# Varying a minibinder against a bacterial transcriptional repressor

The target, a bacterial transcriptional repressor: MKNMQERIERLKEKGIVLTIQRLAVLEFLVENCTHPTVDDIYKSLKEKYPTISQATIYSCLELLRDAGEIQELSIHRDKACFDPNLRMHHHFFCKQCEKIFDVNIECPVSMQGWFDGNKVEEVQAYLYGVCEECRKKEGG

The starting minibinder, 65 residues long: GRDNVPVSLDSRYDVEFEFRDARRRVLFRETFRDARLAAVIRRARRVAPRYRVRAAILRIRLLPQ

In silico complex, binder last:
């Protein structure tokens, strides 16, 4: 994936104003590679930007997602996580360490076409289990 | 980490499927235990016309063997 400068240029070409707070959100996502929630971003940015709200962060994330710079993950049932890496279409959640890993799934369901007659614009598949590192701790 | 994770239509998993609308609000959610993935997908296809589905999410629990 191209660097932060190229993302900024793409956003500007789309007429998106990159305020200081919007730039901070995008930079946090690109630099951390941790699939953060809104709350994770909020806790990190509030130290530098004390007046920032979760609503402002969420609005920024929607704007970045709609601009094609990030994707929203529904790997947790009740909260969204965000990922700047658009090349990876699948994610694995480890229930022991709670980390999210980028994976390639040879998923035979090929999400295209299994919803014939619907305007389905997005199909996501998520895997849940125990990562190799955590398995090593248990069984050696 | 993990590059390729095998997922088979004929294998059994604990599975949740979920439909969302254009505003990403949950329209429908159903959970299956120890189900063939193919059967879950057939169920999802039968249910989908009841809603204005814009996003489909499949959550597959890989069980220890």

The site centred on a target strand running from Glu122 to Gly129. The binder's fourth strand paired with it through backbone hydrogen bonds, while its first strand met target Asn104. Around these strands, the target presented nonpolar side chains, including Phe92, Trp114 and Leu127, and charged ones, including Glu72 and Arg77.

All structures, and all judgments of stronger, weaker or unchanged binding, were computed rather than measured. Each trial was compared with the best design up to that point, called the parent.

## 1. p.Asp3Met

The p.Asp3Met mutant showed enhanced predicted binding and became the parent. In the binder's first strand, Asp3 had offered only a backbone hydrogen bond to target Asn104. Methionine kept it, added another to target Asp102, and settled against target Phe92, Phe101 and Val103. A flexible, nonpolar side chain probably suited this greasy patch better than a carboxylate, which is costly to remove from water.

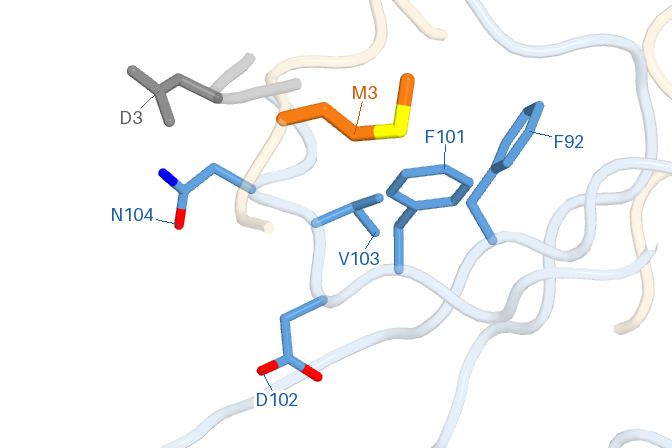
The p.Asp3Met site, with the old side chain in gray, the new one in orange, and target Phe92, Phe101, Asp102, Val103 and Asn104 in blue. Each close-up shows one of several predicted models, with close polar atoms joined by dashes; the text follows the consensus of the predictions, so the two can differ.

## 2. p.Val7Phe

The p.Val7Phe change seemed to do nothing for modelled binding, so the parent stayed. From a binder loop, valine and phenylalanine both touched target Ile105 and Leu127. The larger ring was accommodated but found no additional partner.

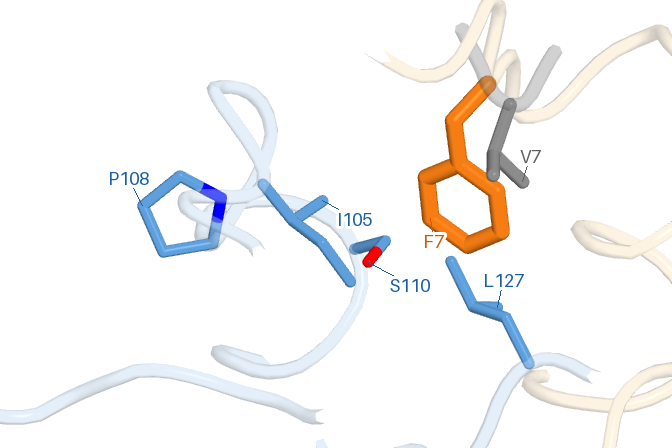
Binder p.Val7Phe with target Ile105, Pro108, Ser110 and Leu127.

## 3. p.Ala56Val

Put simply, p.Ala56Val was predicted to make the binder stick more tightly, and it was carried forward. Ala56, in the binder's fourth strand, had formed backbone hydrogen bonds with target Glu122 and Gln124. Valine retained them while nestling against target Trp114, Phe115 and Val120. Its branched side chain favors strands and likely filled this nonpolar space better, outweighing a lost salt bridge between binder Arg24 and target Glu72.

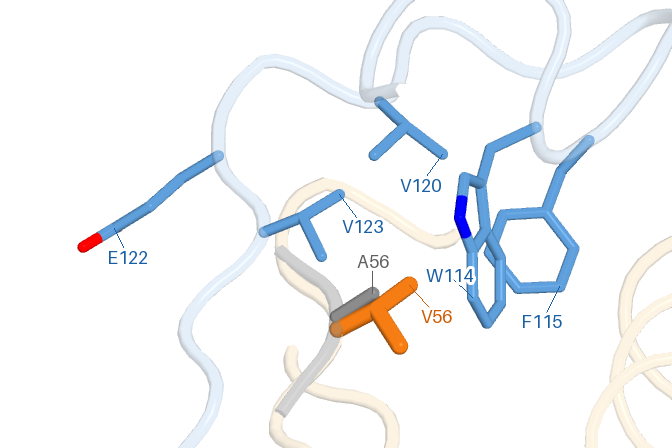
Binder p.Ala56Val among target Trp114, Phe115, Val120, Glu122 and Val123.

## 4. p.Leu9Phe

In the p.Leu9Phe mutant, computed binding was preserved, and the parent remained. The binder's loop leucine had rested on target Cys107 and Pro108. Phenylalanine kept only the cysteine contact, while binder Val7 gained a backbone hydrogen bond to that same residue. Loss and gain may have cancelled.

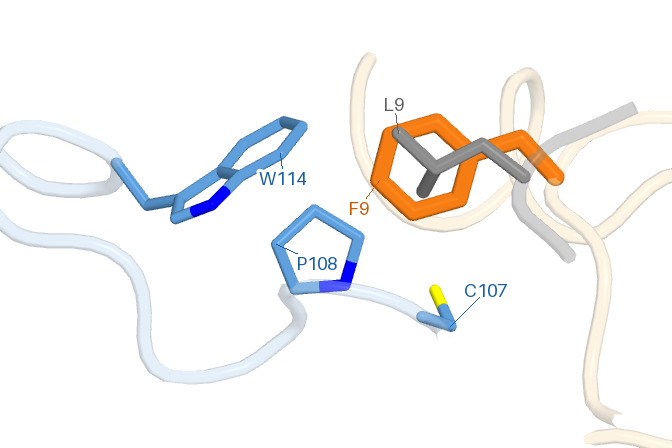
Binder p.Leu9Phe beside target Cys107, Pro108 and Trp114.

## 5. p.Ala55Leu

The p.Ala55Leu change appeared to help predicted binding and joined the parent. Ala55, in the binder's fourth strand, had only grazed target Glu122, whereas leucine lay against both Glu122 and Gln124. Polar side chains have hydrocarbon stems, which plausibly gave the longer leucine a surface to cover. Nearby, binder Val56 gained contact with target Val123, and binder Arg59 formed a hydrogen bond to target Tyr128.

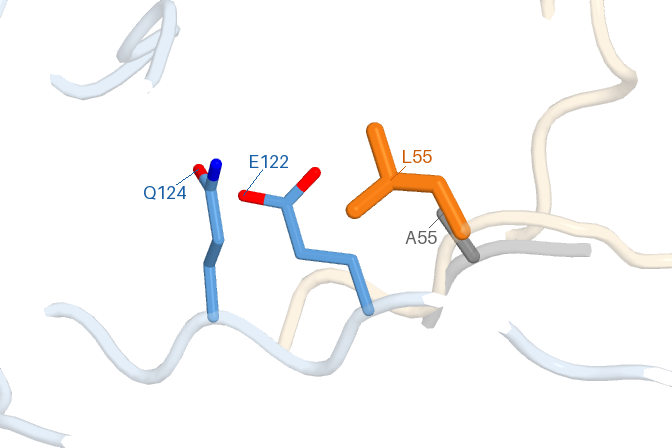
Binder p.Ala55Leu with target Glu122 and Gln124.

## 6. p.Val7Asn

With p.Val7Asn, the binder was expected to stick much as before, and valine was retained. The polar asparagine gave up the loop's contacts with target Ile105 and Leu127 and made no lasting ones of its own. Since phenylalanine had also made little difference, this position apparently contributed little despite lying at the interface.

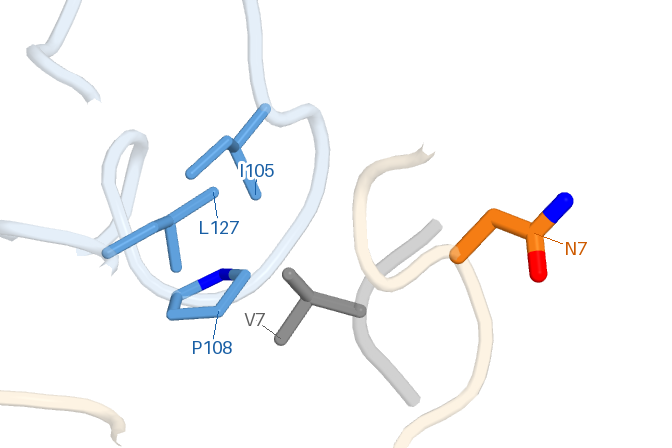
Binder p.Val7Asn with target Ile105, Pro108 and Leu127.

## 7. p.Arg59Val

The p.Arg59Val mutant had greatly diminished predicted binding and was set aside. From the binder's fourth strand, arginine had hydrogen-bonded to target Tyr128 and the backbone of target Ser74, while lying along target Arg77, Tyr126 and Tyr128. Valine only touched Tyr128. Arginine's reach and hydrogen-bonding tip seemed to be worth far more than any relief from moving a positive charge away from target Arg77.

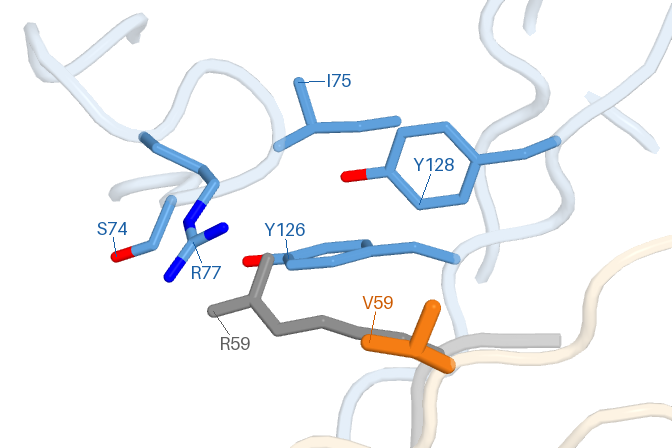
Binder p.Arg59Val among target Ser74, Ile75, Arg77, Tyr126 and Tyr128.

## 8. p.Asn4Leu

The p.Asn4Leu change seemed to leave computed binding where it was, so it was not kept. In the binder's first strand, leucine turned a glancing contact with target Asn104 into a fuller one. Neighboring binder Met3, however, lost its backbone hydrogen bond to target Asp102, perhaps offsetting any benefit.

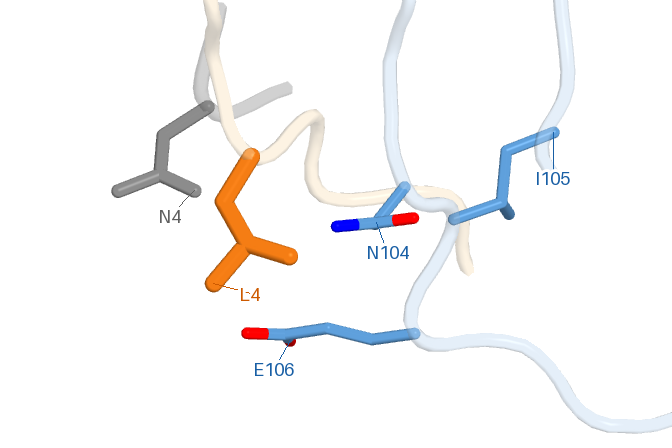
Binder p.Asn4Leu beside target Asn104, Ile105 and Glu106.

## 9. p.Val56Lys

In short, p.Val56Lys was predicted to make the binder stick far less tightly, and the parent stood. The fourth-strand valine had sat against target Trp114, Val120 and Val123. The lysine variant could not be placed reliably on the target, so its contacts were unknown. A long, charged side chain was presumably a poor fit for that nonpolar space.

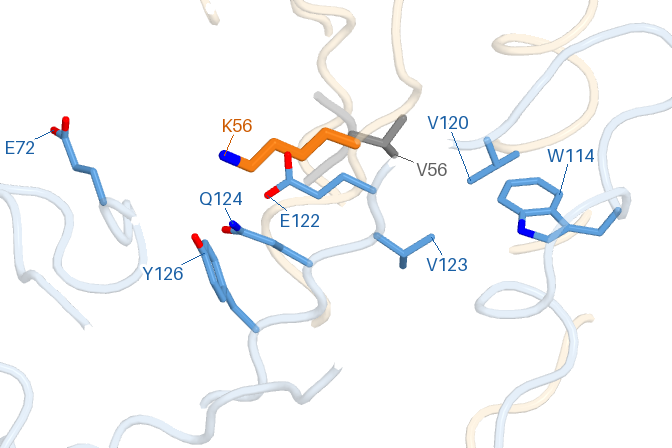
Binder p.Val56Lys with target residues including Trp114, Val120, Glu122 and Val123.

## 10. p.Phe19Asp

In the p.Phe19Asp mutant, modelled binding fell sharply, and the mutation was dropped. Phe19, in the binder's second strand, had leaned on target Trp114. With aspartate, no trustworthy arrangement of the complex emerged. Replacing an aromatic ring with a charge may have disrupted the packing around that tryptophan, the binder's own fold, or both.

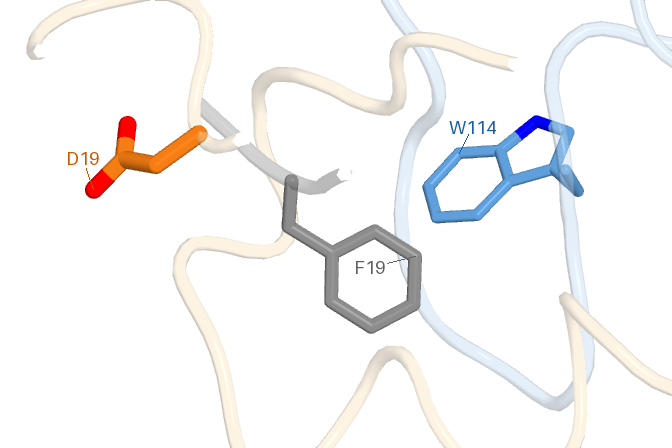
Binder p.Phe19Asp with target Trp114.

## 11. p.Arg61Trp

The p.Arg61Trp change seemed to help in the binding predictions, giving a new parent. Both side chains met target Tyr128 from the end of the binder's fourth strand. The new contacts lay elsewhere: binder Leu62 with target Leu127, binder Leu63 with target Val130, and binder Arg2 with target Val103. The broad indole ring may have sat better against the tyrosine and steadied the adjoining loop.

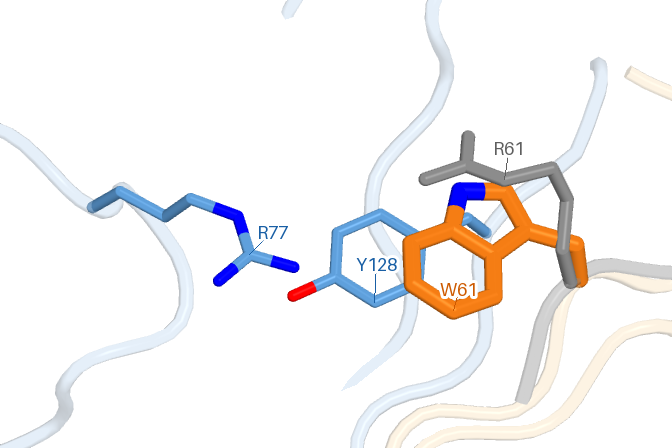
Binder p.Arg61Trp with target Arg77 and Tyr128.

## 12. p.Arg24Lys

Put simply, p.Arg24Lys loosened the binder's predicted grip, so arginine stayed. From a binder loop, Arg24 had formed salt bridges with target Glu72 and Glu122, hydrogen-bonded to the Glu72 backbone, and touched target Arg65 despite their like charges. Lysine held no persistent contact. Positive charge alone was apparently insufficient, perhaps because arginine's flat guanidinium group can donate hydrogen bonds across a wider span.

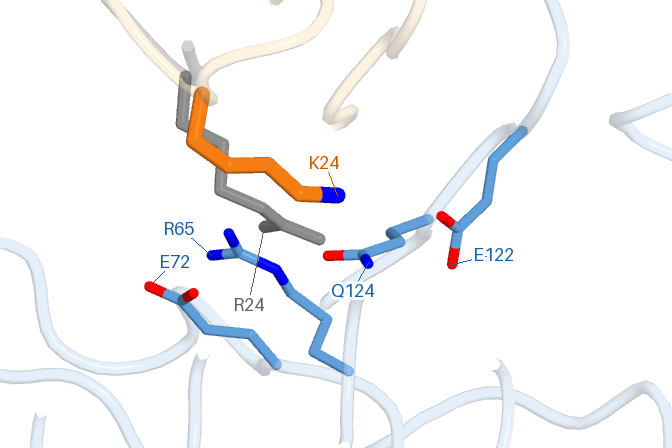
Binder p.Arg24Lys among target Arg65, Glu72, Glu122 and Gln124.

## 13. p.Gly1Trp

The p.Gly1Trp mutant showed diminished computed binding and was not carried forward. At the binder's N-terminus, glycine and tryptophan alike merely brushed target Phe101 and Asp102. Binder Arg2 lost contact with target Val103, as did binder Val56 with target Val123, but the contacts at the mutated position did not explain the decline.

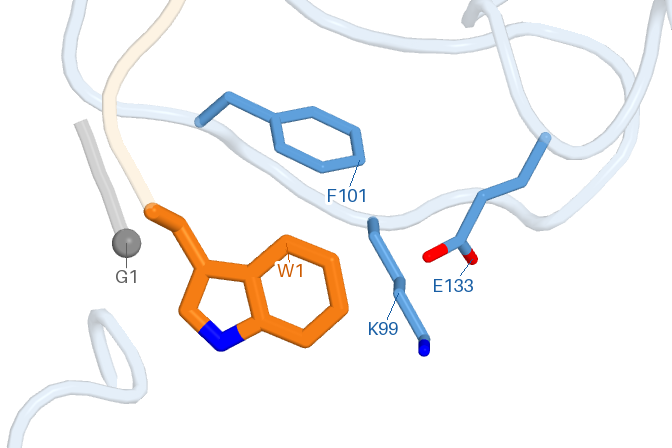
Binder p.Gly1Trp with target Lys99, Phe101 and Glu133.

## 14. p.Ile57Glu

The p.Ile57Glu change appeared neutral for predicted binding, leaving the parent in place. In the binder's fourth strand, glutamate kept isoleucine's contact with target Tyr126 and added hydrogen bonds to target Ser74 and Tyr126. Meanwhile, binder Arg24 lost its salt bridge to target Glu122. That loss, with the cost of stripping water from a carboxylate, may have balanced the new bonds.

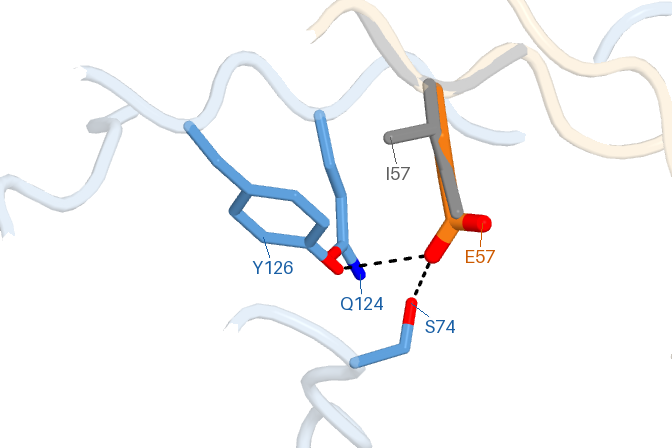
Binder p.Ile57Glu beside target Ser74, Gln124 and Tyr126.

## 15. p.Arg24Gln

With p.Arg24Gln, the binder was expected to hold the target less tightly, and the parent was kept. Glutamine still touched target Arg65, but the loop lost its salt bridges to target Glu72 and Glu122 and its hydrogen bond to the Glu72 backbone. Together with the lysine result, this suggested that the position needed both arginine's charge and its shape.

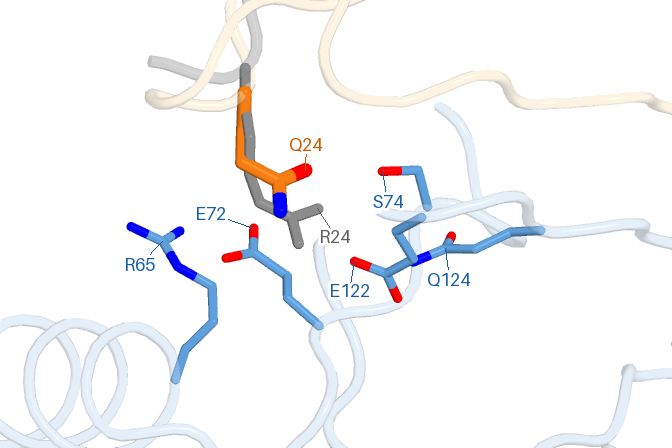
Binder p.Arg24Gln among target Arg65, Glu72, Ser74, Glu122 and Gln124.

## 16. p.Met3Asp

In the p.Met3Asp mutant, predicted binding was diminished, so methionine remained. Restoring the starting aspartate removed this first-strand position's contacts with target Phe92, Phe101, Asp102 and Val103, leaving only the backbone hydrogen bond to target Asn104. Covering the nonpolar patch apparently still mattered after the fourth strand had changed.

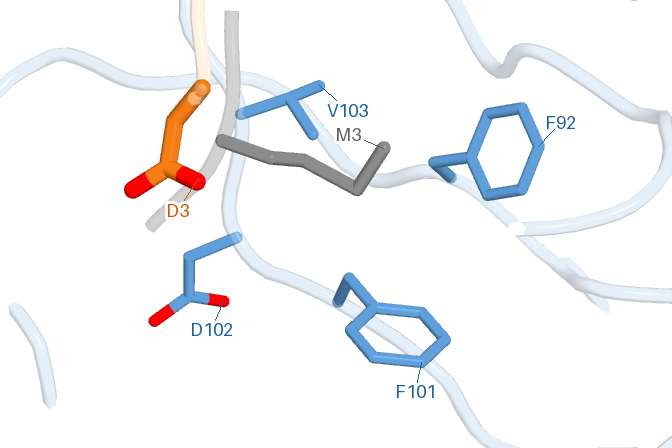
Binder p.Met3Asp with target Phe92, Phe101, Asp102 and Val103.

## The best design and what the target favored

The best design was the parent from trial 11, carrying p.Asp3Met + p.Ala55Leu + p.Ala56Val + p.Arg61Trp. It ranked far above the start in predicted binding, and its interface was modelled with confidence.

Its sequence: GRMNVPVSLDSRYDVEFEFRDARRRVLFRETFRDARLAAVIRRARRVAPRYRVRLVILRIWLLPQ

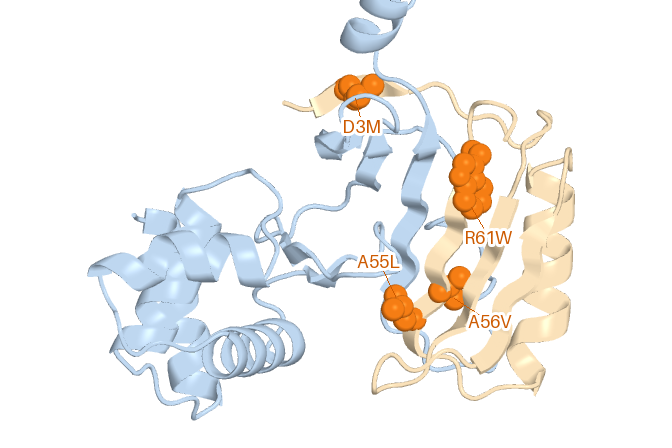
The whole final complex, with the target in pale blue, the binder in pale orange, and side chains that differ from the start as orange spheres.

The predictions favored a binder that paired its backbone with the target's strands and covered the neighboring surfaces with nonpolar side chains. That meant methionine at binder position 3 against target Phe92, Phe101 and Val103, leucine at 55 along target Glu122 and Gln124, and a compact valine at 56 beside target Trp114. Aromatic rings were favored at binder positions 19 and 61, near target Trp114 and Tyr128 respectively. On the polar side, the predictions favored arginine at binder position 24, bridging target Glu72 and Glu122, and at 59, reaching target Ser74 and Tyr128.

Binder positions 4, 7, 9 and 57 tolerated the mutations tried, without predicted gain. The predictions argued against aspartate at 3, tryptophan at 1, and lysine or glutamine at 24, and most strongly against aspartate at 19, lysine at 56, and shortening Arg59 to valine.